An aspartate sits in a loop of riboflavin kinase from the Patescibacteria group, offering a negative charge beside strands that carry leucine, valine and threonine. This surface is the target site for a 126-residue nanobody. All structures here are predicted, and every verdict on binding is computed from them rather than measured.

Target sequence: MQKCYRGVVIRGESTGTKLGFPTANIALEDVNISGTYAGTVVVDDILYEAGIYANQRRNILETHILDFSGDLYGKTITVTLHEKIRNDEEFINKKILSKTIANDILRVREYFDKP

Starting nanobody: EVQLVESGGGLVQPGGSLRLSCAASGRTSRILTMAWYRQAPGKGRELVAGIIVDVIIRYADSVKGRFTISRDNAKNTLYLQMNSLRPEDTAVYYCAAGRNKPGRGSALDPENFDYWGQGTLVTVSS

In silico complex, binder last:
């Protein structure tokens, strides 16, 4: 059963945004999910593929929408988790975190390209 | 390849009901969007109902409250329960499915569907 979350994109920056991986964030009240997922985002009935991070420390879902550039602040989005690709990790420095996020994005693309 | 086969069409009196089925086979794991379209004689094809990522459901205004779309993932089957049928519901009904969509327009625009069935005829007449 896939988990789905609907919310309004909120103001604020994520670590991914600061590293060049902008995110659309919504509140996360489900305490039972963690890690990074391949999934989808629907906004205005337009479907996008996304990497999704369940940030329990900040109580937000951080979504990086593939092949998208724009500002969704204030819009309502529907986020669906399809497959967990990574558990939570602690990172010593920004370079390692940036490489990990870039790899997550590659894995998201691979997930949706599978036959 | 994904193949879609519709069934359940037929002749029914006004006010009657029919249940359409669409069996999907092949590489179905990445179907993100499914829909029913219909085409009446001499008219263009129009959306009846759609499901986006098994979560978001949309209906044409003309069928809201009378038709219900649903999907059984265990059977890879899409359903359309049609109640309170009217003569204007007479059409060939098509099942459509889409995978790996780029972010272009509505997910339920017909251009965003990769696979189409051959259709099943529904006739609502006295």
């Amino acid at each position: 059963m896939q988990k789905c979350y609907r919310g309004v994109v909120i103001r604020g920056e994520s670590t991914g945004t600061k590293l060049g991986f902008p995110t659309a964030n919504i509140a996360l009240e489900d305490v039972n999910i963690s890690g990074t997922y391949a999934g989808t985002v629907v906004v205005d009935d337009i479907l996008y593929e996304a990497g999704i991070y369940a940030n329990q420390r900040r109580n937000i879902l951080e979504t990086h929408i593939l092949d998208f550039s724009g500002d969704l602040y204030g819009k309502t989005i529907t986020v669906t988790l399809h497959e967990k690709i990574r558990n939570d990790e602690e990172f010593i420095n920004k370079k390692i975190l940036s490489k990990t996020i870039a790899n997550d994005i590659l894995r998201v693309r691979e997930y949706f390209d599978k036959p | 390849e994904v193949q879609l086969v519709e069934s359940g069409g037929g002749l029914v009196q006004p006010g009657g009901s029919l249940r359409l089925s669409c069996a999907a086979s092949g590489r179905t794991s990445r179907i993100l969007t499914m829909a029913w379209y219909r085409q009446a004689p001499g008219k263009g094809r129009e959306l009846v109902a759609g499901i986006i990522v098994d979560v978001i459901i949309r209906y044409a205004d003309s069928v809201k409250g009378r038709f219900t779309i649903s999907r059984d993932n265990a059977k890879n089957t899409l359903y359309l329960q049609m109640n309170s049928l009217r003569p204007e519901d007479t059409a060939v009904y098509y099942c459509a499915a889409g995978r790996n969509k780029p972010g272009r327009g509505s997910a339920l625009d017909p251009e965003n569907f990769d696979y189409w069935g051959q259709g099943t005829l529904v006739t609502v007449s006295s």

Numbering runs sequentially along each chain, without an antibody scheme. At the start, that aspartate, target D45, meets binder R58 in CDR2 and the backbone of binder A107 in CDR3. CDR1 lies against target L47, Y111, K114 and P115.

## R58Y

Should we expect R58Y to leave binding intact, or change it? The prediction is a change, much for the worse. Binder R58 forms a salt bridge with target D45, and with tyrosine in its place the nanobody cannot be placed reliably on the target. A neutral ring cannot supply the missing charge, which suggests that this ion pair anchors the complex.

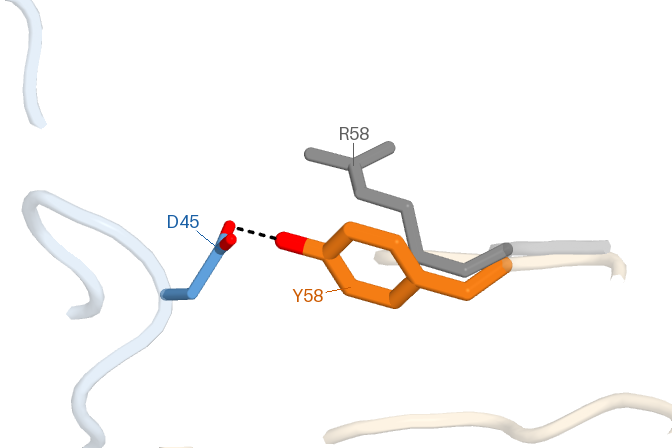
R58Y beside target D45, with the old side chain in gray, the new one in orange and the target in blue. In every panel, a dashed line is a polar contact in that particular model; the text follows the consensus of the predictions, so the two can differ.

## R27G

Does R27G sacrifice binding strength? No, predicted strength is roughly preserved. In CDR1, binder R27 rests against target P115, while glycine makes no lasting contact. That touch appears dispensable, but removing it gains nothing, so the starting design remains the current lead.

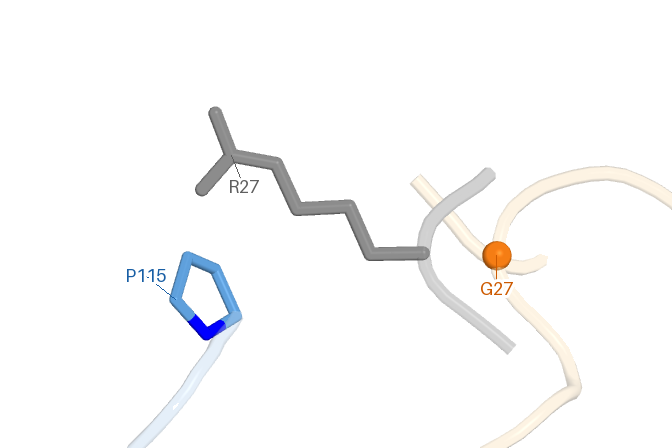
R27G beside target P115.

## R27F and S29K

What happens to binding if we go with R27F and S29K together? It is predicted to improve. Binder F27 only grazes target P115, while position 29 trades a faint touch on P115 for packing against target D113. Nearby, binder R30 gains hydrogen bonds to target Y111 and the F112 backbone, packs against F112, and no longer sits near the like charge of target K114. CDR1 seems better seated, though this variant cannot tell us which substitution is responsible. Both carry forward.

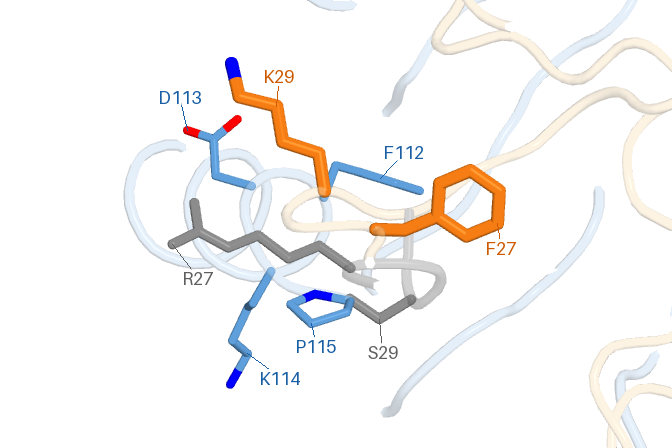
R27F and S29K near target F112, D113, K114 and P115, with the old binder laid onto the new pose.

## L32Y

Would the nanobody bind better or worse after L32Y? Far worse, by prediction. Binder L32, in CDR1, lies against target L47 and F112, and tyrosine keeps both partners. However, binder R30 loses its backbone hydrogen bonds to target F112 and K114, and binder K29 leaves target D113. The larger ring probably pushes the rest of the loop out of position.

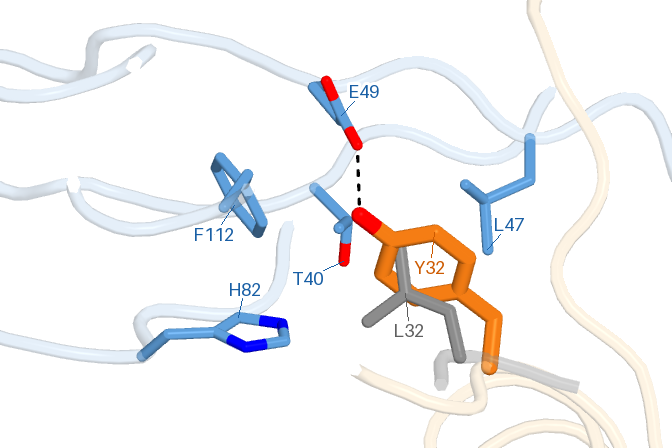
L32Y among target T40, L47, E49, H82 and F112.

## V53Q

Can you predict the effect of V53Q on complex formation? It is predicted to be disfavored. Binder V53, in CDR2, sits against T40 and L47 on the target's strands. Glutamine keeps these contacts and adds a hydrogen bond to target H82, but despite some extra packing nearby, binder P102 loses target Y48. The new bond may not repay the cost of accommodating a longer, polar side chain.

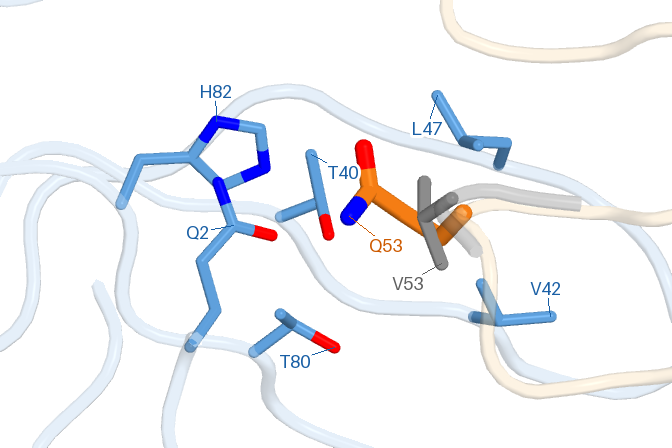
V53Q with target T40, L47, H82 and their neighbors.

## L32R

Should we prioritize L32R when choosing which binders to make? No, predicted binding falls steeply. Arginine gives up the leucine's contacts with target L47 and F112 and lies against target H82 instead. Binder R30 also loses its hydrogen bonds to target Y111, and binder K29 its contact with target D113. A long, charged side chain seems poorly suited to this hydrophobic patch.

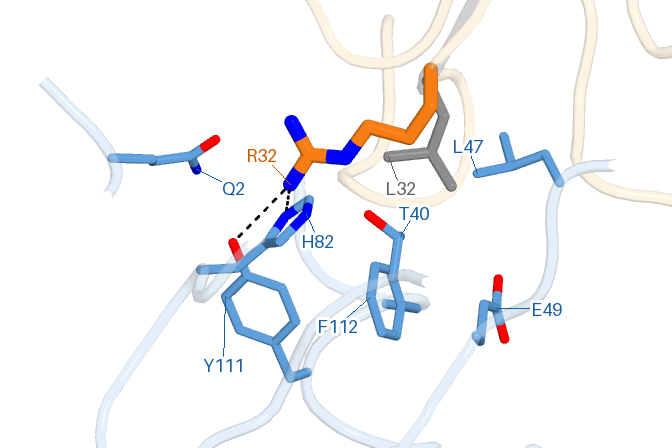
L32R among target residues including L47, H82, Y111 and F112.

## F27G and V55T

Should F27G with V55T leave binding as it is, or change it? They are predicted to change it for the worse. Glycine removes the binder's light touch on target P115, while threonine in CDR2 meets target C4 as valine does. Binder G103 gains a backbone hydrogen bond to target L47, but binder K29 loses target D113, and binder R30 loses hydrogen bonds to target Y111 and F112. A more flexible CDR1 is one plausible cause, although the two substitutions are not separated here.

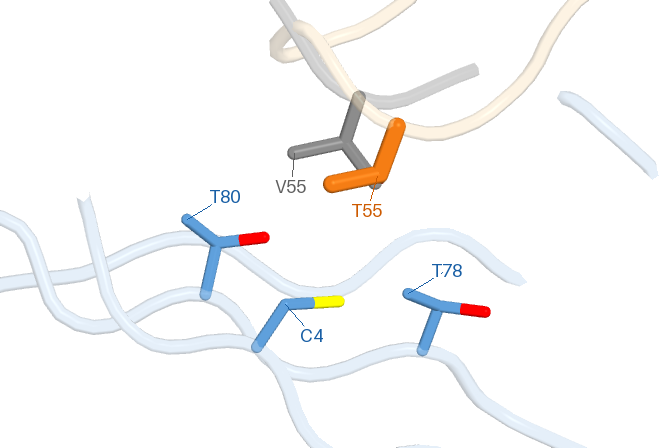
V55T beside target C4, T78 and T80.

## L32N

Does L32N cost binding strength? Yes, the predicted cost is large. Asparagine still touches target L47 and adds a hydrogen bond to target E49, but it loses target F112. Binder I52 and N100 also come away from L47, and binder R30 loses its bond to the target Y111 backbone. Since asparagine is close to leucine in size, this position appears to need hydrophobic character as well as fit.

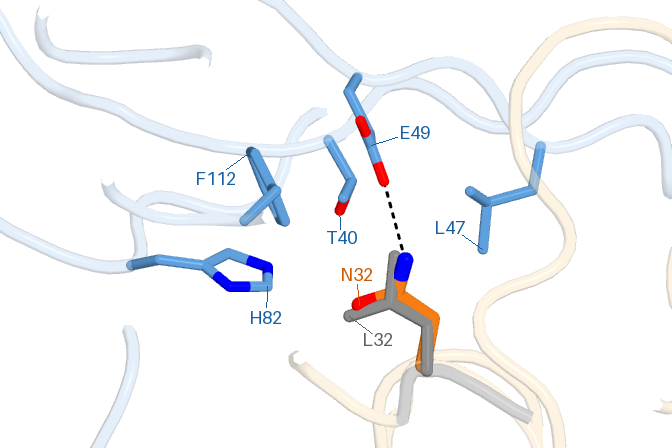
L32N among target T40, L47, E49, H82 and F112.

## R30S

What becomes of binding with R30S? It is predicted to weaken. In the current lead, binder R30 packs against target Y111 and F112, hydrogen-bonds to Y111, and pairs its backbone with those of target F112 and K114. Serine keeps none of this and merely brushes target Q2. Even the backbone bonds go, suggesting that the arginine side chain holds the main chain in place.

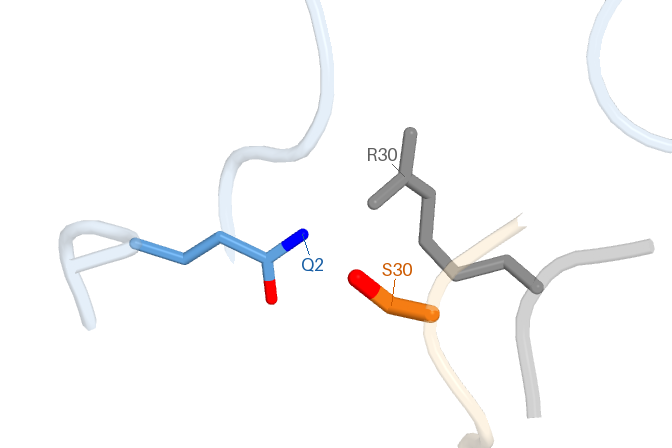
R30S near target Q2, with the old binder laid onto the new pose.

## K29S

Would the nanobody bind better or worse after K29S? Better, according to the prediction. Serine packs against target D113 as lysine does, and binder L32 gains contact with target E49. A positive charge beside D113 therefore seems unnecessary, though the contacts explain little of the gain. This variant becomes the current lead. With its original serine restored, it differs from the start only by R27F, which isolates that substitution as helpful despite its faint contact.

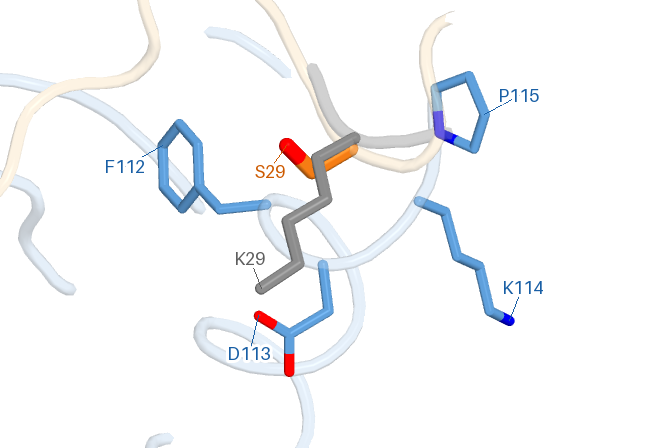
K29S beside target F112, D113, K114 and P115.

## S106N

How would you expect S106N to affect complex formation? It is predicted to leave it essentially unaffected. Serine and asparagine at this CDR3 position both just skim target D45 and I46, so there is probably little to gain or lose. The current lead keeps S106.

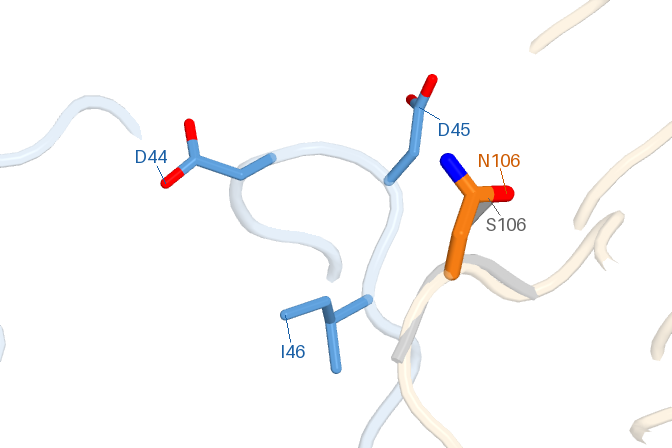
S106N beside target D44, D45 and I46.

## S29G and R99K

Should a variant with S29G and R99K move up our list? No, predicted binding drops sharply. In the current lead, R99 of CDR3 forms salt bridges with target E49 and D113 and lies against target F112. Lysine keeps the charge but finds no stable partner, perhaps because it lacks arginine's broad, forked tip. Meanwhile, binder G29 leaves D113 and only grazes target K114 and P115. Binder N100 picks up E49, apparently without compensating. Either substitution, or both, could cause the drop.

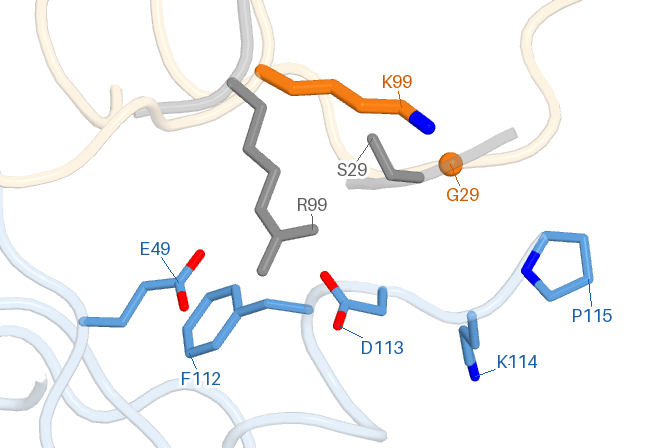
S29G and R99K with target E49, F112, D113, K114 and P115.

## N100P

Will N100P leave binding intact, or change it? The predicted change is for the better. This CDR3 residue packs against target L47 both before and after, so the contacts do not explain the result. Proline restricts the backbone and may steady the loop in its bound shape, while offering L47 a less polar neighbor. P100 joins F27 in the current lead.

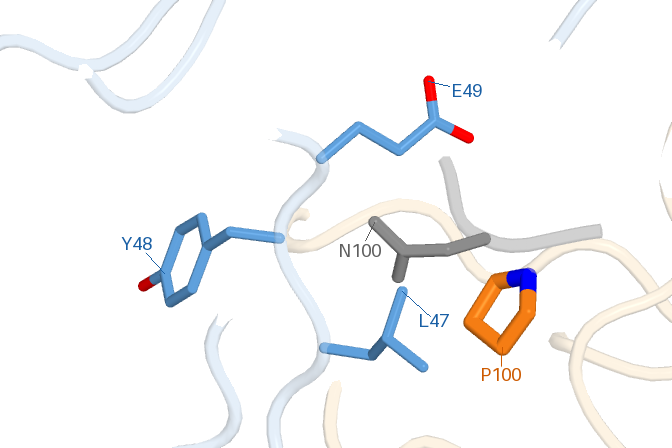
N100P beside target L47, Y48 and E49.

## V53S

Does V53S give up binding strength? No, computed strength stays about the same. Binder V53 now touches target T40, L47 and H82. Serine loses L47 but stays against T40 and hydrogen-bonds to both T40 and H82, while binder I52 picks up L47. Polar contacts seem to offset the lost packing, and the current lead retains valine.

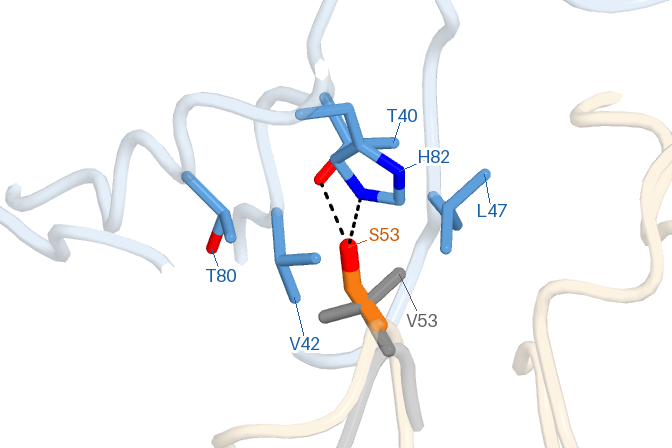
V53S among target T40, V42, L47, T80 and H82.

## R99W

What happens if we choose R99W? Predicted binding gets much weaker. Binder R99 bridges target E49 and D113, and both packs against target F112 and bonds to its backbone. Tryptophan holds no consistent contact. CDR1 shifts too, with binder S29 leaving D113 and binder R30 exchanging contacts with target Y111 for bonds to target Q2 and H82. A bulky, neutral ring apparently cannot stand in for arginine between two acids.

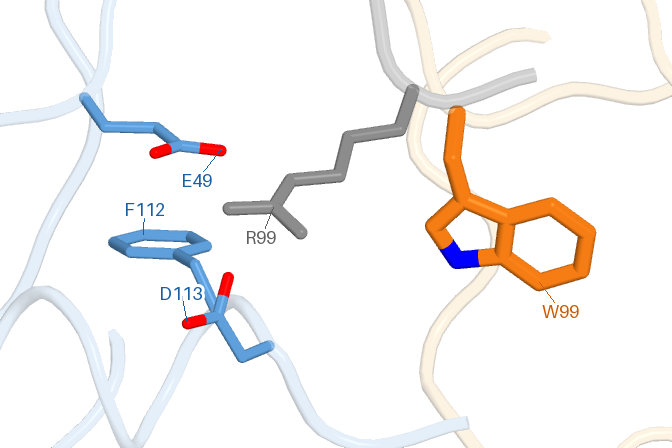
R99W with target E49, F112 and D113.

## V53H

Is binding better or worse after V53H? Much worse, as modelled. Histidine keeps target T40 and H82, reaches target T80, and hydrogen-bonds to target Q2 and H82, but loses valine's contact with target L47. Serine is tolerated here while glutamine and histidine are not, so size seems to matter more than polarity.

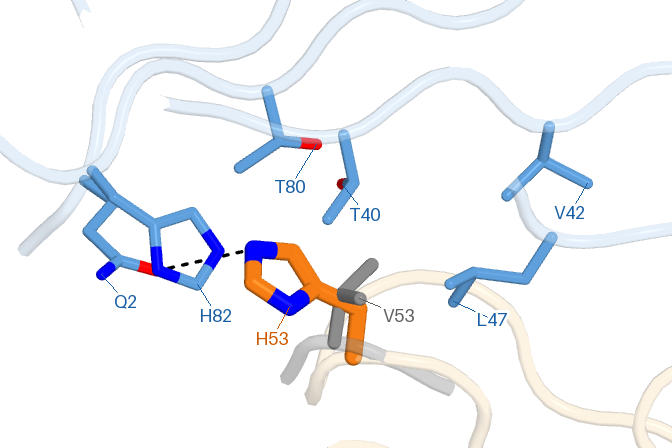
V53H among target Q2, T40, V42, L47, T80 and H82.

## F27R and S29F

What do you predict for complex formation with F27R and S29F? It is computed to be disfavored. Binder R27 skims target P115 much as phenylalanine does, while position 29 moves from target D113 to K114. Binder R30 loses its hold on target Y111 and its backbone bond with target F112. Undoing the helpful F27 may contribute, as may the bulk at position 29, but this pair cannot apportion the loss.

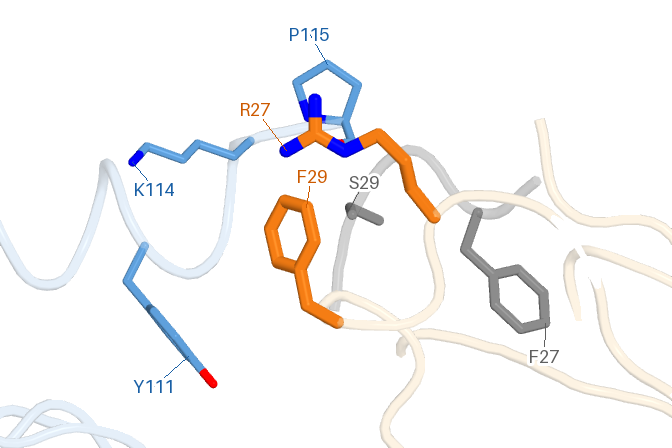
F27R and S29F near target Y111, K114 and P115, with the old binder laid onto the new pose.

## The resulting design

The best design overall carries R27F and N100P. It has a confidently modelled interface and is predicted to bind far better than the start.

Final sequence: EVQLVESGGGLVQPGGSLRLSCAASGFTSRILTMAWYRQAPGKGRELVAGIIVDVIIRYADSVKGRFTISRDNAKNTLYLQMNSLRPEDTAVYYCAAGRPKPGRGSALDPENFDYWGQGTLVTVSS

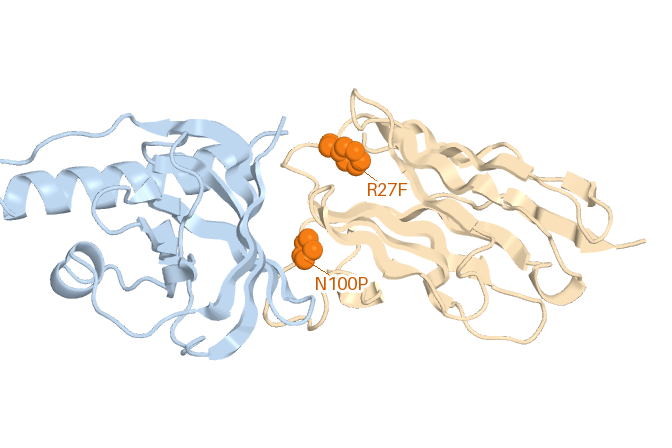
The final complex, with the target in pale blue, the binder in pale orange and the changed side chains, F27 and P100, as orange spheres.

So what does this target want from a binder? The predictions favor three binder arginines: R58 paired with target D45, R99 bridging target E49 and D113, and R30 lying along target Y111 and F112 with its backbone bonded to the target's. They also favor leucine at binder position 32, against target L47 and F112, and a small residue such as valine or serine at 53. Around these, binder V55, I56 and P102 pack against target C4, V42 and Y48 respectively, and the backbone of binder A107 bonds to that of D45.

The predicted gains come from phenylalanine at binder position 27 and proline at 100, plausibly through loop shape, with serine preferred at 29. The predictions argue against replacing the three arginines, putting aromatic, charged or polar residues at 32, or enlarging 53. At this site, an extra hydrogen bond is not expected to rescue a side chain that disturbs the surrounding fit.